Student: The target is an IS630 family transposase from unclassified Microcystis: GVGKTPDEWELEVKLPILEELKKQEKRGEIEIGYLDEMGWDSKPCIPYAWQPEKTTIKLPPIEGKRLNILGIMKRDNQLFYETQVGTVTSEIVINFLDKYCQNIQKKTVIIIDQASIHTSDVFMEKLEEWEKKNLKIFWLPTYSSHLNLIEILWRFLKYEWIEFSAYKDRKSLLAYVKKVLDNFGSEYVINFA

The starting binder is a nanobody: QVQLQESGGGLVMTGGSLRLSCAVSGRTFSRQEVAWFRQAPGKEREFVSGMFLSFDVGYSADSVKDRFTISRDKTKNTVYLQMNSLKPEDTAVYYCAASSRYNDGIGIGENVYDYWGQGTQVTVSS

Predicted complex (target, then binder):
Amino acid sequence: GVGKTPDEWELEVKLPILEELKKQEKRGEIEIGYLDEMGWDSKPCIPYAWQPEKTTIKLPPIEGKRLNILGIMKRDNQLFYETQVGTVTSEIVINFLDKYCQNIQKKTVIIIDQASIHTSDVFMEKLEEWEKKNLKIFWLPTYSSHLNLIEILWRFLKYEWIEFSAYKDRKSLLAYVKKVLDNFGSEYVINFA
Amino acid sequence: QVQLQESGGGLVMTGGSLRLSCAVSGRTFSRQEVAWFRQAPGKEREFVSGMFLSFDVGYSADSVKDRFTISRDKTKNTVYLQMNSLKPEDTAVYYCAASSRYNDGIGIGENVYDYWGQGTQVTVSS
Repeated sequence: GVGKTPDEWELEVKLPILEELKKQEKRGEIEIGYLDEMGWDSKPCIPYAWQPEKTTIKLPPIEGKRLNILGIMKRDNQLFYETQVGTVTSEIVINFLDKYCQNIQKKTVIIIDQASIHTSDVFMEKLEEWEKKNLKIFWLPTYSSHLNLIEILWRFLKYEWIEFSAYKDRKSLLAYVKKVLDNFGSEYVINFA
Repeated sequence: QVQLQESGGGLVMTGGSLRLSCAVSGRTFSRQEVAWFRQAPGKEREFVSGMFLSFDVGYSADSVKDRFTISRDKTKNTVYLQMNSLKPEDTAVYYCAASSRYNDGIGIGENVYDYWGQGTQVTVSS
């Protein structure tokens, strides 16, 4: 028969592991957190259908740097997040995970993609420290962003929950994003089956 | 650096079993990908079994997955290949290999692995 590609092998090995982790979570044995970063482009991201007919909404020029959000989301709609102005580096993600680690109470597995900032040497050097604190990293297979559940939160945030009035300036957008994320799990809810 | 030493090879009859060992020294064992490859005379080296060390999960080539099992003893920094129901076509030099980088991808190609043992001969007679 035809041999499997490296990507097919990665999926074949990692998918059963992910399913077992989900079963362990349902049994209360571990917690699973989904980590990702998102950001806004410097250009307007407002869908044409939302723009007022008589105006063109212009976002002020971003002051040379993107605004990014780092998040760790659980299926029960708990969210730990921080905002970051400018480039998200491995060190920034490391510090984010260090803060998360300080308050975990049971074995925790963090689901993350294989972006270069998540697989750098400095990132890898932290793994032993996190494991001693009951936090393990599970890297999703390449090209498997659909398996990272926090992507669903990003889609709702970007396309469902942010109102068009928030895009009038950067300050309003950031305030609205924080409003939504601070109320995730109460006013803003995703039902993960 | 990482050093690998295979042991446990030998002569066995068809249908028999062998357990190969790969002692890994050097860097932290739990962070490296370890795999077994084999090379029969006149053939290219081929993947046999590998271990996704982050979650202690082994995987094997389709041709041997029902007969060979990879495992490890974390306290001894040793990876094992249990080979059951051996066939003459399993005759080969078996190599243990490890990657020098923390690469949580699954590697079945030789070029993924930077460190290699010297190999141990397995011969399966009729």

How does it sit?

Tutor: Its CDR2 loop sets Phe55 in a largely hydrophobic patch around target Ile17, CDR3 reaches the helices bearing target Trp9 and Met124, and CDR1 meets target Glu131. Every structure and binding verdict here is predicted from a modeled interface, not measured. Numbering is sequential along each chain, with no antibody scheme. Edited residues are always the binder's, and their contacts are the target's.

Student: Take serine in place of Thr28, which grazes Glu128, and tyrosine in place of Phe55, which nestles among Ile17, Leu21, Val109, Lys136, Ile137 and Phe138. Do these edits impair binding?

Tutor: Yes, predicted binding is severely impaired. No reliable pose emerges. Burying a hydroxyl in that greasy patch may be costly, though neither edit is tested alone.

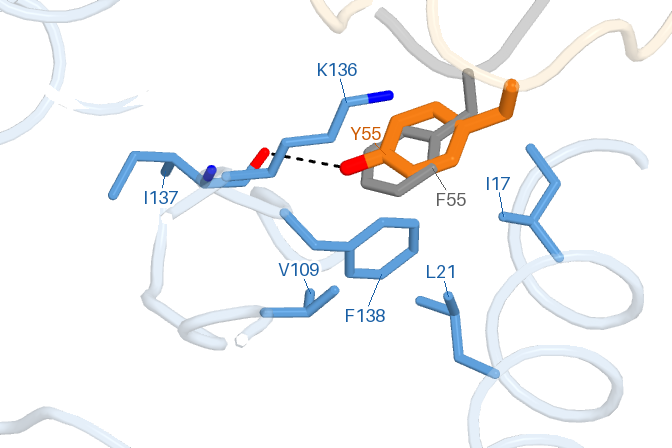
Tyrosine (orange) in place of Phe55 (gray), with target residues including Ile17, Leu21 and Phe138 (blue). Only one of the repeated predictions is pictured each time, with dashes for its possible hydrogen bonds; the discussion ignores those that don't recur across predictions.

Student: Suppose the start acquires alanine in place of Arg31, arginine in place of Tyr59 and glycine in place of Arg101. Arg31 forms a salt bridge with Glu131, Tyr59 rests on Trp9 and Val13, and Arg101 brushes Asp121. Which way would binding move?

Tutor: Sharply downward, by prediction. The candidate cannot be placed with confidence, perhaps because a salt bridge and aromatic packing go together.

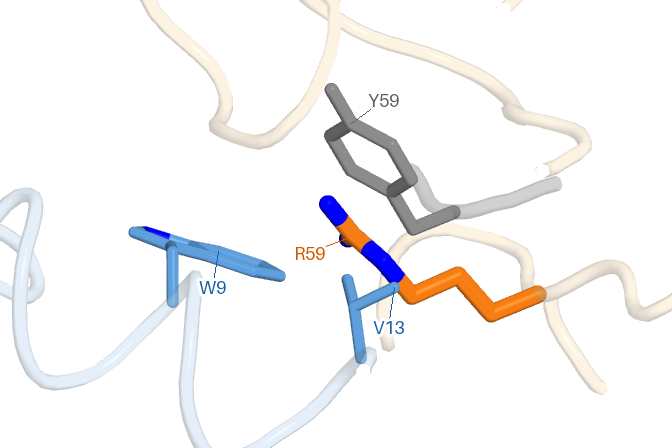
Arginine in place of Tyr59, with target Trp9 and Val13.

Student: Does tryptophan in place of Val57, which touches Ile17, make a better binder?

Tutor: Yes, it is predicted to. The larger ring keeps Ile17 and adds Pro16, probably covering more of that helix. This candidate becomes the reference, on which further edits are made and judged.

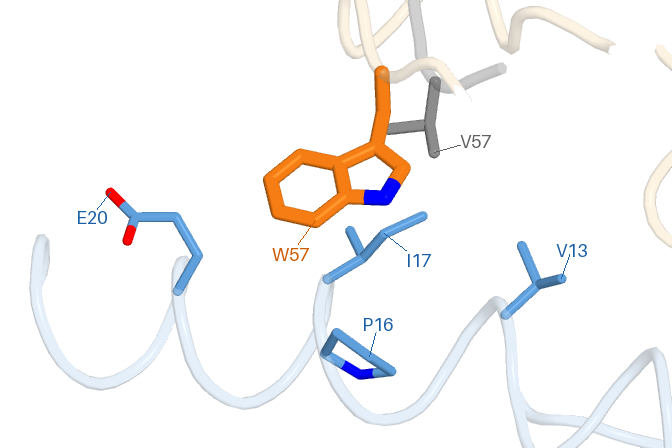
Tryptophan in place of Val57, with target Val13, Pro16, Ile17 and Glu20.

Student: What is the expected outcome of valine in place of Ile106, which contacts Trp9, Glu10, Val13 and Lys14?

Tutor: Likely comparable to the reference, which stays. Valine loses only Lys14, suggesting that this contact adds little.

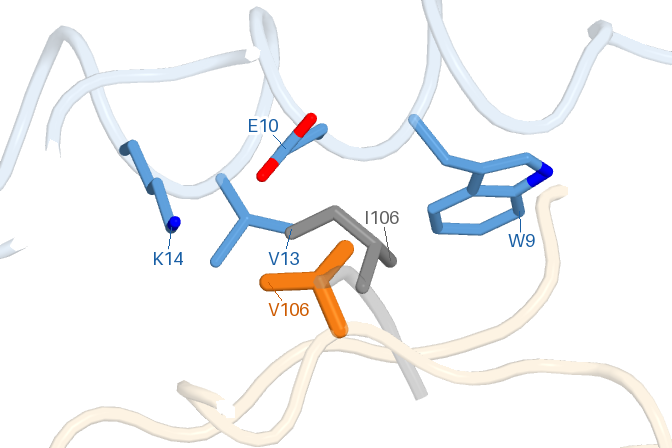
Valine in place of Ile106, with target Trp9, Glu10, Val13 and Lys14.

Student: Rate threonine in place of Ser54, whose backbone hydrogen-bonds to Lys136, with asparagine in place of Asp104, which skims Glu10 and Gln114: helps, hurts or neutral?

Tutor: Helps, in the prediction, and both carry forward. Thr54 keeps the bond and also leans on Lys136. Asn104 hydrogen-bonds to Gln114 and, through its backbone, Lys14, while settling against Thr119, Met124 and Trp139. Removing a negative charge near target Glu10 may let the loop approach, but either edit could contribute.

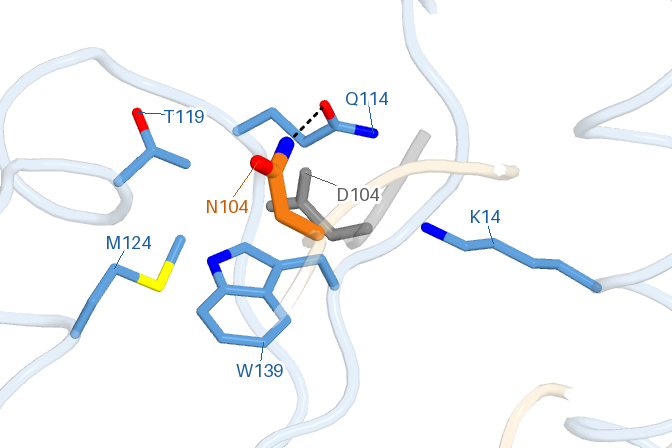
Asparagine in place of Asp104, with target Lys14, Gln114, Thr119, Met124 and Trp139.

Student: Does proline in place of Ile108, which lies against Trp9, impair binding?

Tutor: Yes, modeled binding is impaired. Proline still meets Trp9, but binder Asn104 loses its bond to target Lys14, so the rigid ring may distort CDR3.

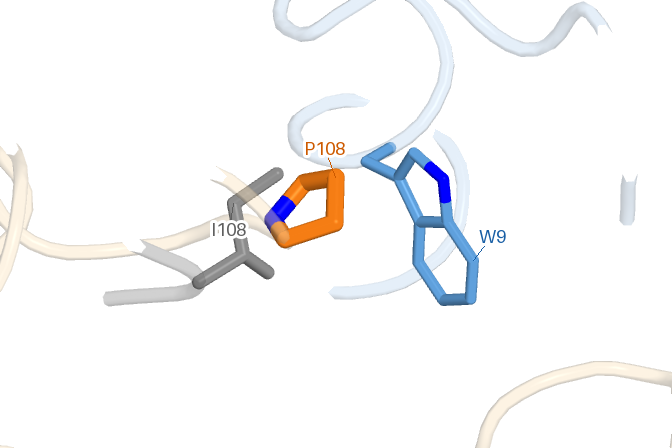
Proline in place of Ile108, with target Trp9.

Student: Imagine arginine in place of Thr54, beside Lys136, and glutamate in place of Asn104, bonded to Lys14 and Gln114. Where would binding go?

Tutor: Far downward, the predictions say. Arg54 gains a salt bridge with Glu131, but Glu104 holds no lasting contact. That fits the idea that negative charge is unwelcome there, without isolating it.

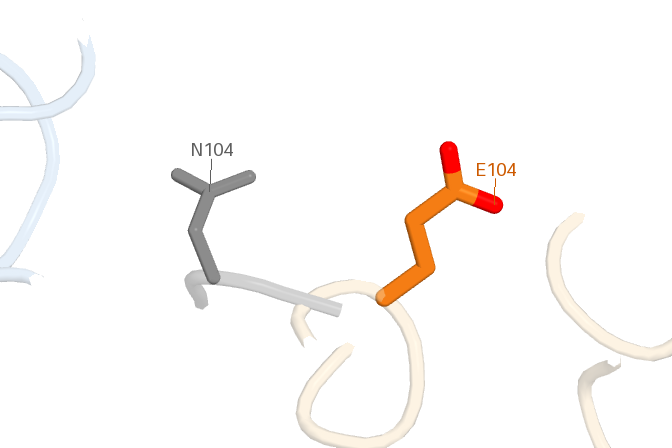
Glutamate in place of Asn104, with the old binder overlaid on the new pose.

Student: Does glutamine in place of Tyr59, which covers Trp9 and Val13, make a better binder?

Tutor: No, a much worse one is predicted. Glutamine retains only Val13, and binder Lys65 loses its salt bridge with target Glu12. Ring against ring at target Trp9 probably steadies this side.

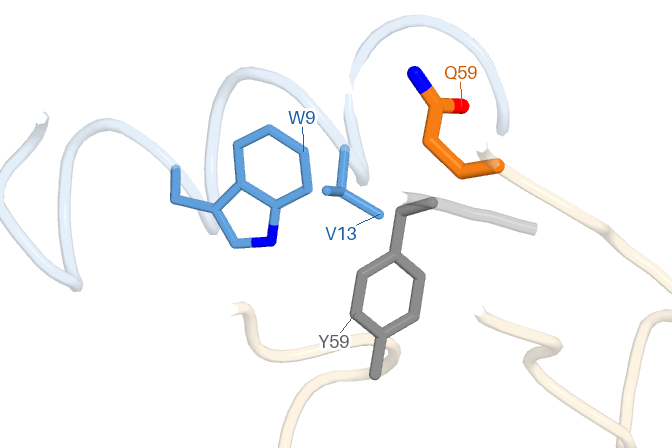
Glutamine in place of Tyr59, with target Trp9 and Val13.

Student: What should I expect from alanine in place of Thr54, against Lys136, and tyrosine in place of Trp57, now spanning Pro16, Ile17 and Glu20?

Tutor: Expect weaker binding than the reference. Ala54 keeps only the backbone bond, and Tyr57 trades Glu20 for Val13. Either smaller side chain may fit less snugly.

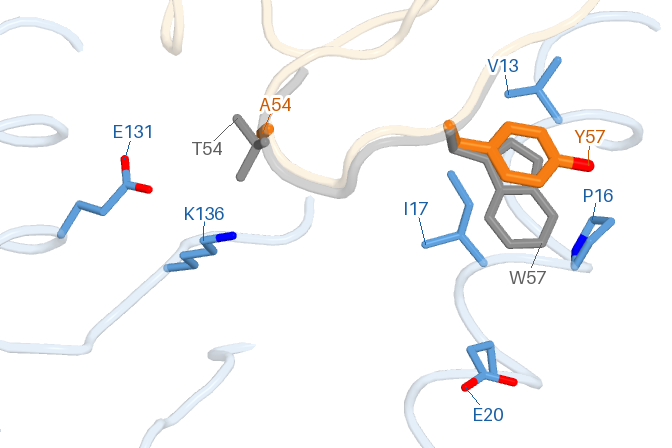
Tyrosine in place of Trp57 and alanine in place of Thr54, with target residues including Ile17, Glu20 and Lys136.

Student: How would you rate arginine in place of Tyr102, which contacts Met124, Leu127 and Trp139, with tyrosine in place of Gly105, which hardly reaches Glu10 and Lys14?

Tutor: It hurts predicted binding badly. Arg102 keeps only Met124, and Tyr105 meets Pro6. Charge on a hydrophobic surface or added bulk in the loop could be responsible.

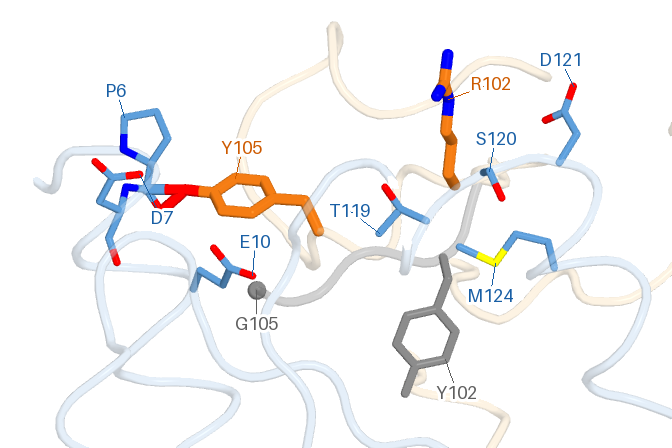
Arginine in place of Tyr102 and tyrosine in place of Gly105, old binder overlaid on the new pose, with target residues including Pro6 and Met124.

Student: Consider tryptophan in place of Tyr59, phenylalanine in place of Tyr102 and glycine in place of Ile108. Tyr59 and Ile108 share Trp9, while Tyr102 sits by Met124. Is binding impaired?

Tutor: Yes, heavily, as modeled. Both new rings still pack, but Gly108 leaves Trp9, and binder Phe55 slips off target Ile17. Those losses may explain it, though the edits cannot be separated.

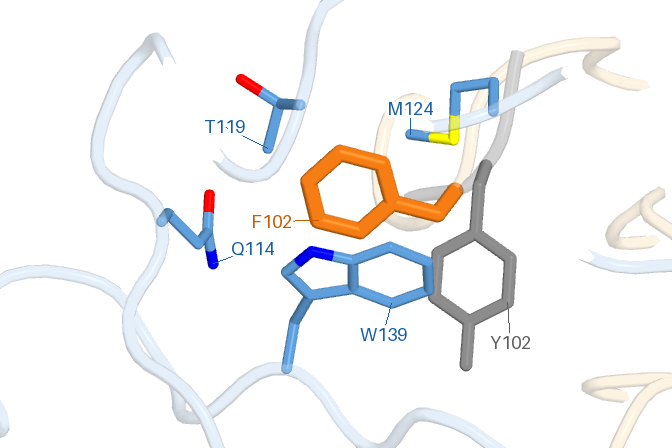
Phenylalanine in place of Tyr102, old binder overlaid on the new pose, with target Gln114, Thr119, Met124 and Trp139.

Student: With serine in place of Thr54, at Lys136, and threonine in place of Ile108, at Trp9, which direction would binding take?

Tutor: Downward is the prediction. Ser54 keeps the backbone bond but loses its packing, and Thr108 offers Trp9 a more polar partner. Either could matter.

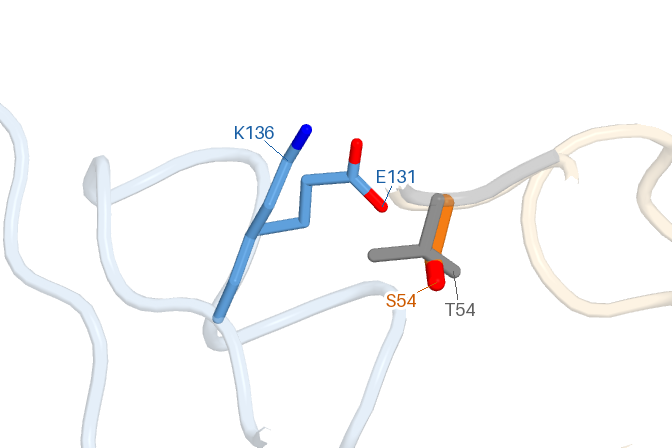
Serine in place of Thr54, with target Glu131 and Lys136.

Student: Do isoleucine in place of Phe52 and leucine in place of Phe55, both touching Ile17, make a better binder?

Tutor: No, a far worse one by prediction. Ile52 scarcely reaches Ile17, and Leu55 retains only Phe138. Hydrophobicity without the size and shape of the rings seems insufficient.

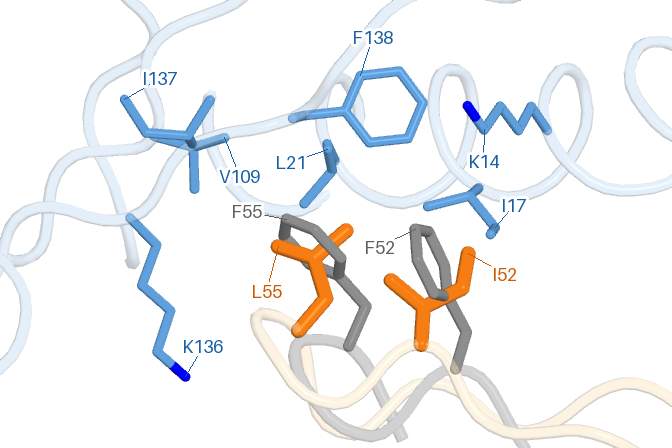
Leucine in place of Phe55 and isoleucine in place of Phe52, with target residues including Ile17, Leu21 and Phe138.

Student: Give the expected outcome of histidine in place of Arg31, tyrosine in place of Phe52 and arginine in place of Gly105. Arg31 now rests on Glu128 and Phe52 on Ile17, while Gly105 grazes Glu10 and Lys14.

Tutor: Likely improved, and this becomes the reference. His31 hydrogen-bonds to Glu131, and Tyr52 keeps Ile17. Arg105 forms salt bridges with Asp7 and Glu10 and a hydrogen bond to Thr142. Matching that acidic patch is a plausible reason, but the credit belongs to the set.

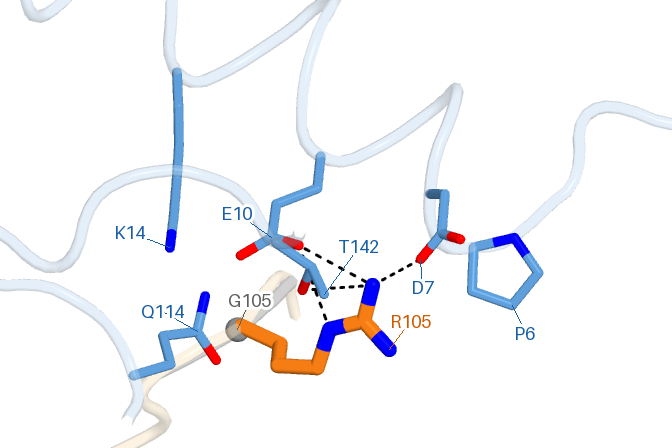
Arginine in place of Gly105, with target residues including Asp7, Glu10 and Thr142.

Student: Rate histidine in place of Tyr102, proline in place of Arg105 and tyrosine in place of Ile106. Tyr102 now meets Leu127 and Glu131, Arg105 pairs with Asp7 and Glu10, and Ile106 touches Glu10, Val13 and Lys14.

Tutor: That greatly hurts computed binding. Pro105 forms no salt bridges, His102 shifts to Met124 and Trp139, and Tyr106 to Trp9. Binder Asn104 also loses its hydrogen bonds, suggesting wider disruption of CDR3.

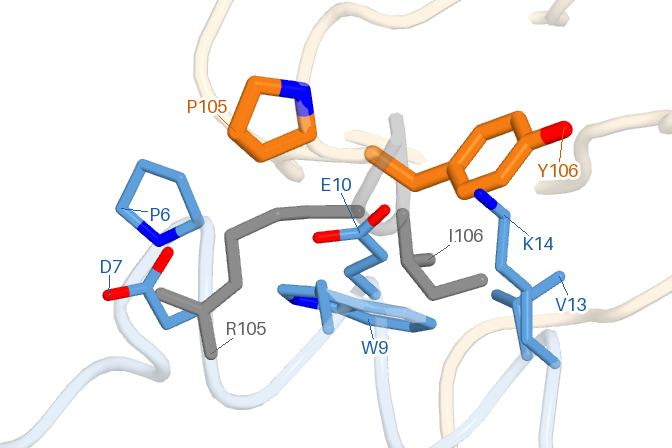
Proline in place of Arg105 and tyrosine in place of Ile106, old binder overlaid on the new pose, with target residues including Asp7, Trp9 and Glu10.

Student: Take lysine in place of Arg27, which has no stable contact, and tryptophan in place of Tyr102, at Leu127 and Glu131. Do they impair binding?

Tutor: No, predicted binding is about the same, and the reference stays. Lys27 is also unengaged, while Trp102 finds Met124 and Glu125, perhaps compensating for the contacts it gives up.

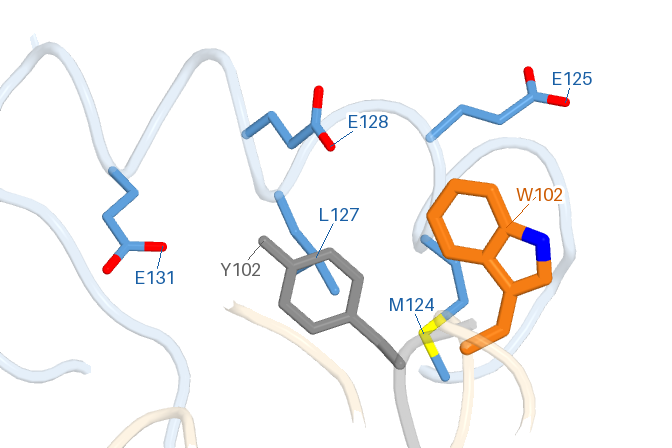
Tryptophan in place of Tyr102, with target residues including Met124, Glu125 and Glu131.

Student: Which design is best overall?

Tutor: The one carrying His31, Tyr52, Thr54, Trp57, Asn104 and Arg105, predicted to bind far better than the start: QVQLQESGGGLVMTGGSLRLSCAVSGRTFSHQEVAWFRQAPGKEREFVSGMYLTFDWGYSADSVKDRFTISRDKTKNTVYLQMNSLKPEDTAVYYCAASSRYNNRIGIGENVYDYWGQGTQVTVSS

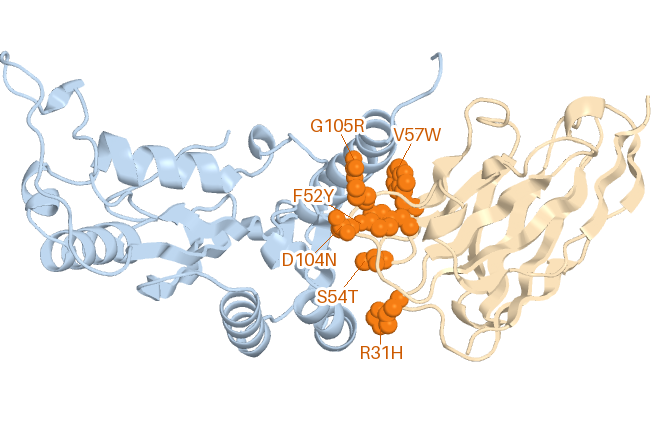
The final complex, with the target pale blue, the binder pale orange and side chains that differ from the start as orange spheres.

Student: What does this target want from a binder?

Tutor: The predictions favor an aromatic CDR2: Phe55 in the hydrophobic patch, a ring at 52 and tryptophan at 57 over target Ile17, and Tyr59 against target Trp9. Threonine suits binder position 54, although it is never varied alone.

In CDR3, they favor neutral Asn104 for hydrogen bonding, positive Arg105 facing target Asp7 and Glu10, isoleucine or valine at 106, isoleucine at 108, and tyrosine or tryptophan at 102. They argue against glutamine at 59 and proline at 108. Less certainly, since those edits come in combinations, they also disfavor a hydroxyl or smaller side chain at 55, arginine at 102 and negative charge at 104.